Nanobody design against a HotDog ACOT-type protein from Actinokineospora

A tryptophan on a helix is the most distinctive residue of this site on the HotDog ACOT-type domain-containing protein from Actinokineospora. Its helix also carries acidic and small nonpolar side chains, and leads into a loop bearing a histidine. All structures and binding effects described here are computed estimates that have not been tested by experiment.

Target sequence: MFGSGRGTLLLELVDDVAWATAARHANGHAVTVTVEHMIFKNPTWAGDVVTAFAQVEGTGRTSMDIGVYVTAQRGASERVPVAEAHLVFVAVDSEGNPRTVPGVYPETEAEYAAARAVEIRREHRKTLRGALEQAR

Starting nanobody (VHH): QVQLQESGGGLVQAGGSLRLSCAASGYSISGYGMGWYRQAPGKEREFVAAISRRGFTVYADSVKGRFTISRDNAKNTVYLQMNSLKPEDTAVYYCAAFRLSIFGPDYWGQGTQVTVSS

Here is the predicted structure of the unmutated complex.
């Protein structure tokens, strides 16, 4: 992926692959409900080949936790991590109502680690929300 | 500024076909996801189909297998091929463009009427 090292192009790539991954898993339309975080690890440069990998790392009844991992490579050099993002999508029907999604079943150690990270993020999200409500 | 103009709507008998076009001006659609929505009288606008900038497609359950969304970035145009039309497909159809799916559509067309008679 050539042309620009701008963060807007990287965000567009992340958004596109996350949405497609969620929609494929849901076999239907899905909408973003949370962008938990996006971390920029290394800069990109013109001429880099930028690759994004996205996967469903956890599910609720109607929700999907999507991890996106972006790398770059300059010529024959080593591939370096560029960005990581974690988003939550909800599957919806044609009227916009939430609908159920298939589960995800980890098989590798890396997949189990991703699933544990989803649970940590979910729990911290609940705790943060509760603390903010009390501070009101 | 992106402007979207739909065309190809009209009156068709049930079982028939129509192809909608949405021509964009102002910017290249290659940087946008594109979608089709529809609104029947007295109802809320509902999702029909979308296509990502990389070509991944998503359809509402009510149209899967009958409708096909496609894009031609060279012509700056997105299409909705509608086959096996039913009276329930009667609506104004809107083209939409979105930069990031998390914000939903940034731009909407004016709409084109599709009427399916029984």
């Amino acid at each position: 992926m050539f042309g620009s090292g701008r963060g807007t192009l990287l965000l567009e790539l992340v958004d596109d692959v996350a949405w497609a991954t969620a929609a494929r898993h849901a076999n239907g339309h899905a909408v973003t409900v949370t962008v938990e975080h996006m971390i920029f690890k290394n800069p990109t440069w013109a001429g880099d080949v930028v690759t994004a990998f996205a996967q469903v790392e956890g599910t609720g009844r109607t929700s999907m936790d999507i991890g996106v991992y972006v790398t770059a490579q300059r010529g024959a050099s080593e591939r370096v991590p560029v960005a990581e993002a974690h988003l939550v999508f909800v599957a919806v029907d044609s009227e916009g109502n939430p609908r159920t999604v298939p589960g995800v079943y980890p098989e590798t150690e890396a997949e189990y680690a991703a699933a544990r990270a989803v649970e940590i993020r979910r729990e911290h999200r609940k705790t943060l929300r509760g603390a903010l409500e009390q501070a009101r | 500024q992106v402007q979207l103009q739909e065309s190809g709507g009209g009156l068709v008998q049930a079982g028939g076909s129509l192809r909608l076009s949405c021509a964009a001006s102002g910017y290249s659609i290659s940087g946008y996801g594109m979608g089709w929505y529809r609104q029947a009288p007295g109802k809320e606008r509902e999702f029909v189909a979308a296509i990502s900038r990389r070509g991944f497609t998503v359809y509402a359950d009510s149209v899967k297998g009958r409708f096909t969304i496609s894009r031609d970035n060279a012509k700056n145009t997105v299409y909705l091929q509608m086959n096996s039309l039913k009276p329930e497909d009667t609506a104004v159809y809107y083209c939409a463009a979105f930069r990031l799916s998390i914000f939903g559509p940034d731009y909407w067309g004016q709409g084109t009427q599709v009427t399916v008679s029984s």

Numbering runs sequentially along each chain and follows no antibody scheme. In the starting model, the binder's Ala50, Ser52 and Val58 in CDR2 and Ser101 in CDR3 gather around target Trp19. CDR3 also meets target Glu12 and Asp15, while framework Phe47 rests against target His29.

The first step is G104R, at a CDR3 glycine with no steady target contact. It is predicted to be severely damaging and is dropped. The variant cannot be placed on the target with confidence, so there are no contacts to explain the result.

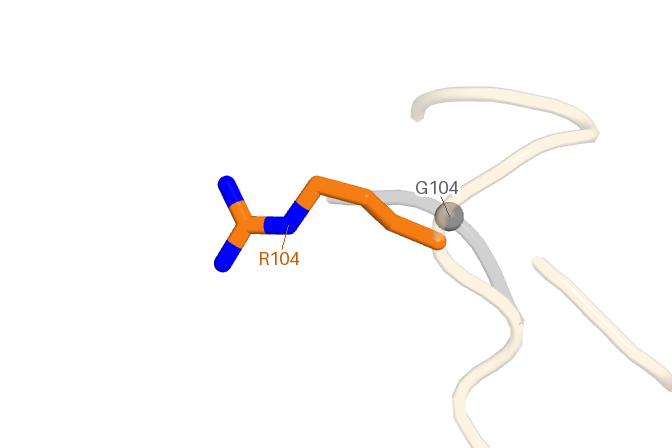
G104R laid onto the earlier pose, with the old residue gray and the new one orange; target residues, blue in close-ups, are too distant to appear. Here and below, any dashes link polar atoms that lie close in one sampled model; the text follows the consensus of the predictions, so the two can differ.

F98W enlarges a CDR3 phenylalanine that also lacks a steady contact. The change is predicted to be advantageous, giving a new best design so far. Trp98 lies against target Trp19 and His29, which suggests that the larger indole reaches aromatic surfaces the phenyl ring could not.

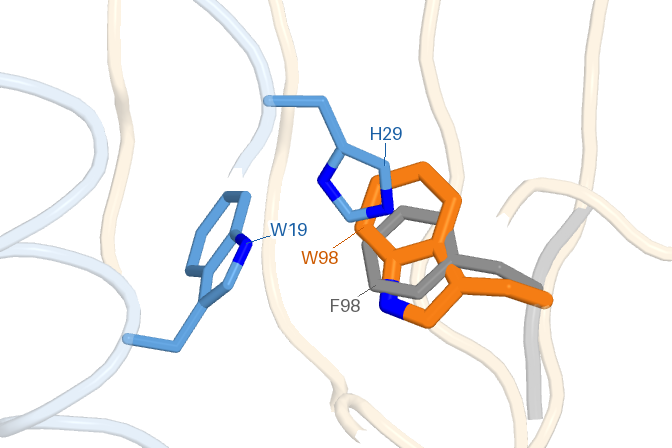
F98W with target Trp19 and His29, the old binder laid onto the new pose.

Next, P105F replaces a CDR3 proline that sits against target His29. This is predicted to be advantageous and is carried forward with Trp98. Phe105 keeps the histidine contact and extends to target Ser94, so the gain probably comes from a broad ring spanning two target loops.

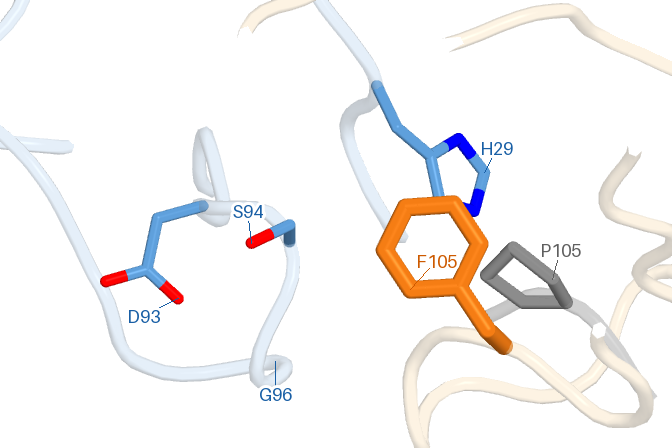
P105F with target His29, Asp93, Ser94 and Gly96.

T57V+F105L alters that phenylalanine together with CDR2 Thr57, whose backbone hydrogen-bonds to target Arg24. The pair is predicted to be tolerated, with no clear gain, and the best design so far stands. Val57 keeps the bond, as a main-chain interaction allows. Leu105 retains target His29 but loses Ser94, while binder Ser101 gains contact with target Trp19 and hydrogen bonds to Asp15 and Thr32. These shifts may offset one another.

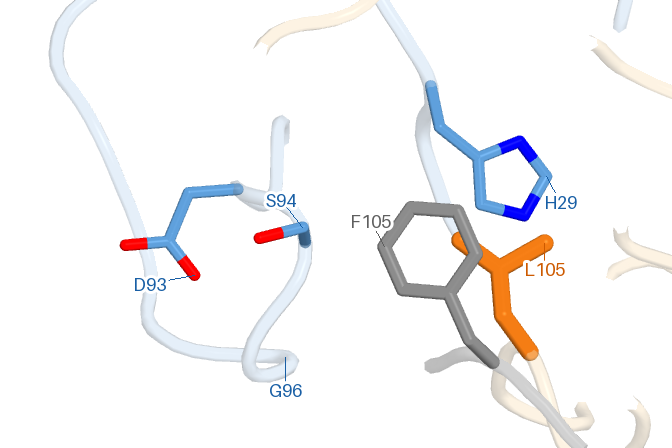
F105L with target His29, Asp93, Ser94 and Gly96.

In F56L+I102Q, the outgoing CDR2 phenylalanine covers target Leu13, Asp16, Val17 and Ala20, while the CDR3 isoleucine only grazes target Val31, Thr32 and Val33. Together the changes are predicted to be advantageous, and both are kept. Leu56 stays against target Asp16, Val17 and Ala20, and Gln102 brushes Val31. Binder Arg53 loses its salt bridge to target Asp16, and Arg54 its backbone hydrogen bond to the same residue. Leucine may fit the helix more comfortably, or glutamine may suit a position with little target contact, but neither change can be credited alone.

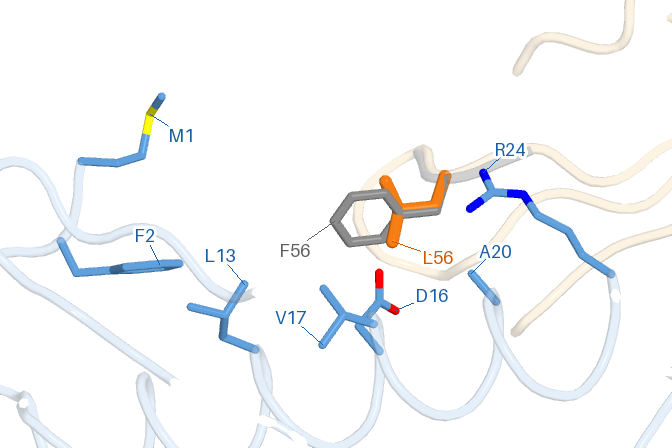
F56L with target residues including Leu13, Asp16, Val17 and Ala20.

W98S+L100F replaces the tryptophan lying on target Trp19 and His29 and the CDR3 leucine beside target Asp15. The step is predicted to be damaging and is discarded. Ser98 hardly reaches His29, Phe100 finds no steady partner, and binder Phe105 loses target Ser94. Removing the large indole is the likelier cause, although the phenylalanine could contribute.

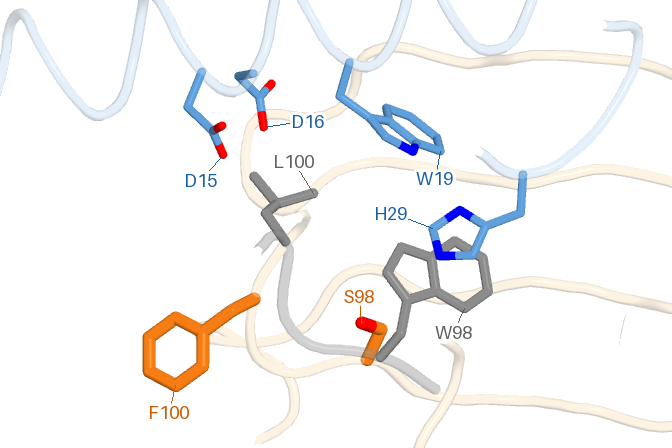
W98S+L100F with target Asp15, Asp16, Trp19 and His29.

T57P puts proline where the binder's backbone bonds to target Arg24. It is predicted to be tolerated but brings no advantage, so threonine stays. The hydrogen bond survives, which suggests that it does not require threonine's side chain.

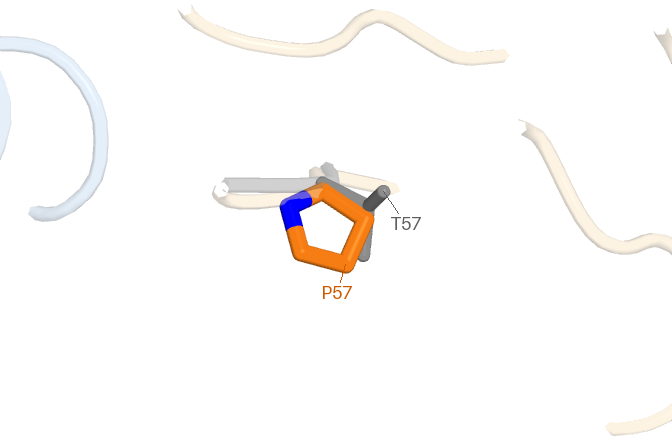
T57P, with no target residue close enough to be drawn.

At the end of CDR2, Y59Q replaces a tyrosine that only brushes target Asn27. The predicted effect is neutral, and the change is not kept. Glutamine makes the same glancing contact, so the ring apparently adds little to the interface.

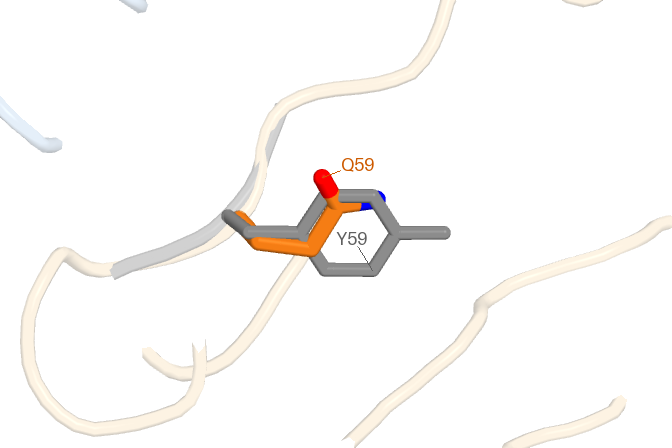
Y59Q, with no target residue near enough to show.

I51L moves the branch point of a CDR2 side chain that has only marginal contact with target Trp19. This swap is predicted to be tolerated, leaving the best design so far in place. Leu51 remains just as peripheral. Hydrogen bonds appear from binder Tyr37 to the backbone of target His29, and from the backbones of binder Arg53 and Arg54 to target Asp16, yet they bring no evident benefit.

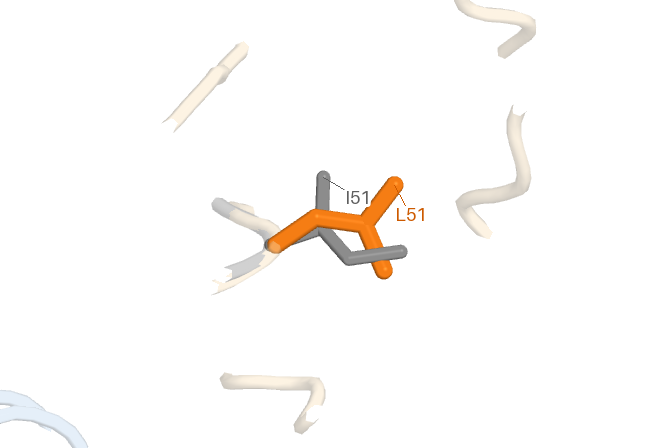
I51L, with no target residue within drawing range.

L100G removes the side chain that rests on target Asp15. Its loss is predicted to be tolerated, though glycine is not adopted. Gly100 has no steady contact, but neighboring Ser101 gains a hydrogen bond to target Asp15 and contact with Trp19, and binder Tyr37 bonds to the backbone of target His29. A leucine beside a carboxylate probably contributes little that nearby residues cannot replace.

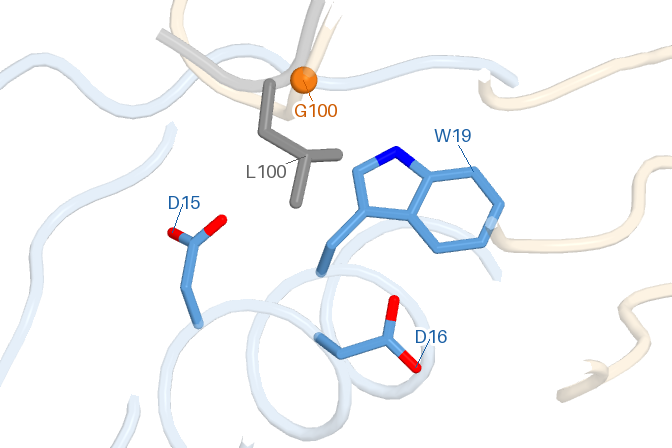
L100G with target Asp15, Asp16 and Trp19.

T57P+S101Y changes the threonine bonded to target Arg24 and a CDR3 serine that now just grazes target Thr32. The combination is predicted to be neutral and is set aside. Tyr101 settles against Thr32, while Pro57 keeps only a faint contact with Arg24. Binder Arg54 gains a salt bridge to target Glu12, and binder Phe103 meets target Val92. The added contacts may balance the lost backbone bond.

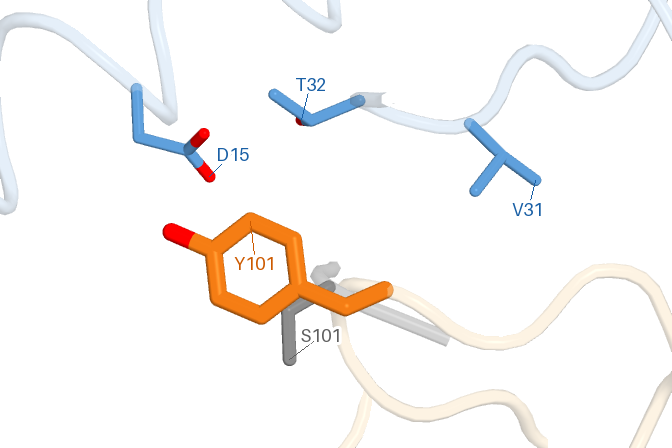
S101Y with target Asp15, Val31 and Thr32.

L56V+T57S shortens two CDR2 neighbors, the leucine on target Asp16, Val17 and Ala20 and the threonine bonded to target Arg24. The pair is predicted to be damaging, and neither change is kept. Val56 reaches only Ala20, and Ser57 has no steady contact. A new hydrogen bond from binder Trp98 to target His29 does not make up the difference. Valine seems too short to cover this stretch of helix, though its effect is not isolated here.

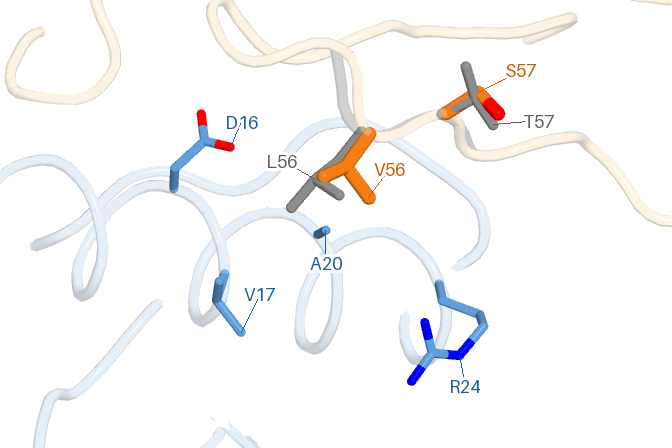
L56V+T57S with target Asp16, Val17, Ala20 and Arg24.

L56H changes only the leucine, at the same patch of target Asp16, Val17 and Ala20. Histidine is predicted to be severely damaging, so leucine remains. His56 hydrogen-bonds to Asp16 and still meets Ala20, but loses Val17. Elsewhere, binder Trp98 bonds to target His29, and binder Phe103 reaches target Val90 and Val92. A polar ring probably suits this partly nonpolar patch poorly, although the contacts alone do not explain the size of the penalty.

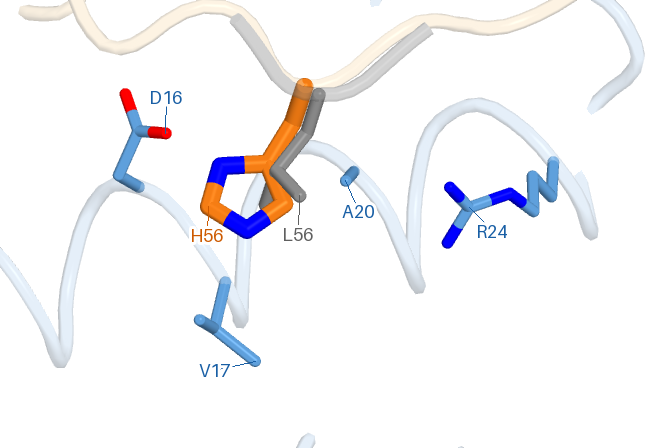
L56H with target Asp16, Val17, Ala20 and Arg24.

T57S+G104R replaces two residues that now hydrogen-bond through their backbones, Thr57 to target Arg24 and Gly104 to target His29. This step is predicted to be tolerated, without displacing the best design so far. Ser57 keeps its bond, which points to valine as the likelier problem in L56V+T57S. Arg104 gives up the His29 bond and skims target Glu95 and Gly96. The contrast with the first step suggests that arginine's effect depends on the surrounding sequence, perhaps because Trp98 and Phe105 now steady the loop.

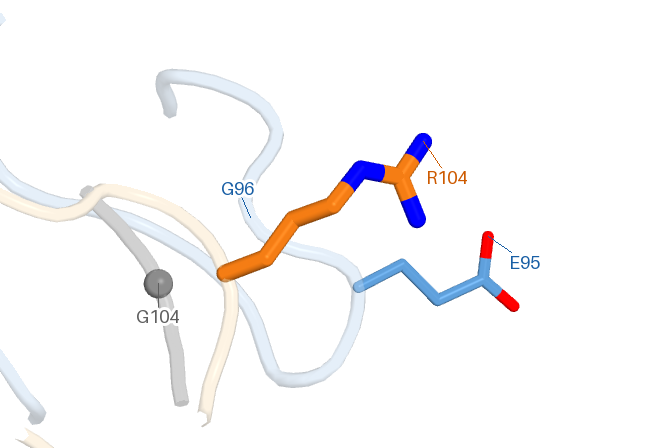
G104R with target Glu95 and Gly96.

S52G strips the side chain from a CDR2 serine that hydrogen-bonds to target Asp16 and lies against Trp19. The change is predicted to be tolerated and is not carried forward. Gly52 loses the bond and scarcely meets the tryptophan. New salt bridges may compensate, linking binder Arg53 to target Asp16 and binder Arg54 to target Glu12 and Asp16.

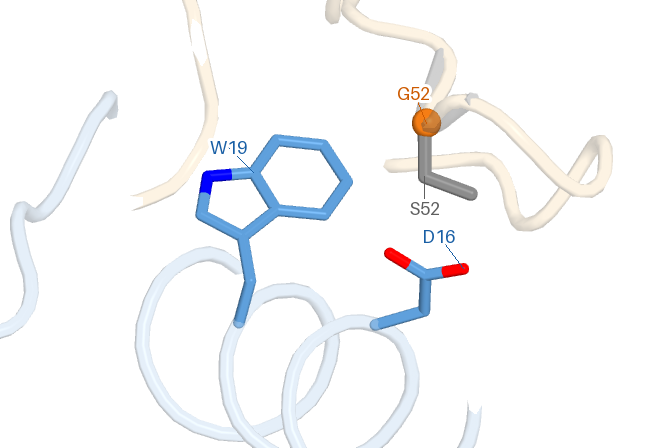
S52G with target Asp16 and Trp19.

With L100R, a positive charge replaces the leucine against target Asp15. The result is predicted to be neutral, and leucine is retained. Arg100 makes only slight contact with the aspartate and forms no salt bridge, so placing opposite charges nearby is apparently not enough.

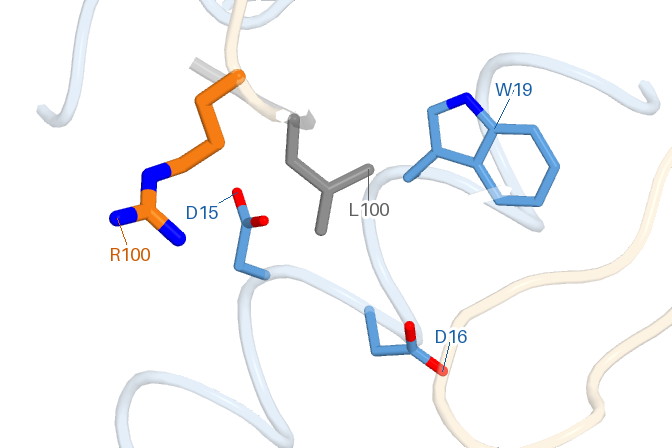
L100R with target Asp15, Asp16 and Trp19.

R54K+L100R repeats that change beside target Asp15 and also replaces the CDR2 arginine lying along target Leu13 and Asp16. Together they are predicted to be tolerated, with no gain to carry forward. Lys54 keeps the old contacts and adds a salt bridge to target Glu12 and a backbone hydrogen bond to Asp16. This time Arg100 does form a salt bridge with Asp15. The cost of drawing charged groups out of water may cancel their attraction.

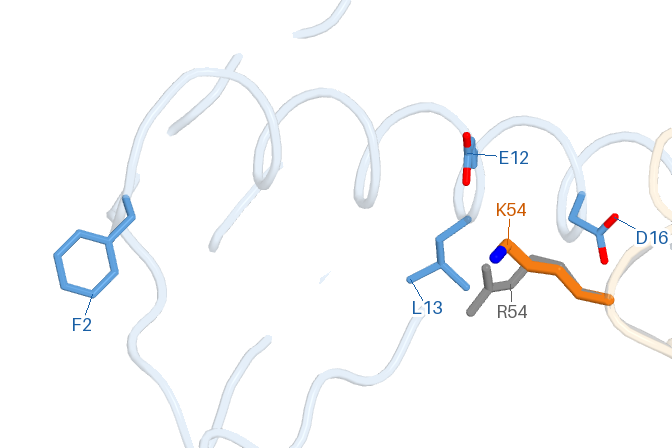
R54K with target Phe2, Glu12, Leu13 and Asp16.

W98I+F105Y changes the tryptophan on target Trp19 and His29 and the phenylalanine on target His29 and Ser94. The combination is predicted to be damaging and is dropped. Ile98 keeps His29 but loses Trp19, and Tyr105 has no steady contact. The backbones of binder Arg99 and Leu100 gain hydrogen bonds to target His29 and Thr32, respectively, and binder Gln102 meets target Val33. These additions seem unable to replace the aromatic contacts, though the loss cannot be assigned to either change alone.

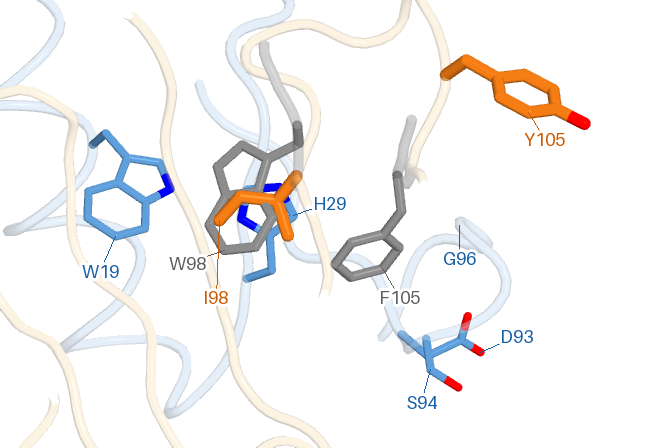
W98I+F105Y with target Trp19, His29, Asp93, Ser94 and Gly96.

The best design overall carries F56L+F98W+I102Q+P105F. Together these changes are predicted to be strongly advantageous over the starting nanobody, and the interface is modeled with confidence.

Final sequence: QVQLQESGGGLVQAGGSLRLSCAASGYSISGYGMGWYRQAPGKEREFVAAISRRGLTVYADSVKGRFTISRDNAKNTVYLQMNSLKPEDTAVYYCAAWRLSQFGFDYWGQGTQVTVSS

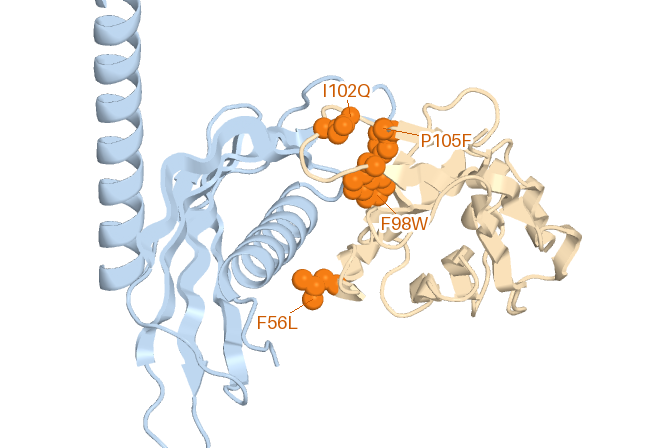
The whole final complex, with the target pale blue, the binder pale orange and the side chains of F56L+F98W+I102Q+P105F as orange spheres.

The predictions favor a binder that covers target Trp19 and His29 and reaches across to Ser94. In CDR3, that means tryptophan at position 98 and a sizable nonpolar residue at 105, where phenylalanine improves on proline and leucine is tolerated in a paired change. Binder Ala50, Ser52 and Val58 complete the surface around target Trp19. The framework also takes part, with Tyr37, Arg45 and Trp108 against target Ser94, and Phe47 against target Asn27 and Gly28.

Along the helix, the models favor a nonpolar side chain at binder position 56 that is long enough to reach both target Val17 and Ala20. Leucine, introduced alongside Gln102, fares best. Binder position 57 meets target Arg24 through its backbone and accepts several side chains. Positions 51, 52, 54, 59, 100 and 101 also show some freedom, but extra salt bridges to target Glu12, Asp15 and Asp16 come with no net predicted gain.

The predictions argue against histidine at binder position 56 and, less directly, against valine there or a smaller nonaromatic residue at 98. Arginine at 104 calls for caution because its effect varies with the rest of the design. Overall, they favor preserving close aromatic and nonpolar contact at positions 56, 98 and 105 over trading it for more hydrogen bonds.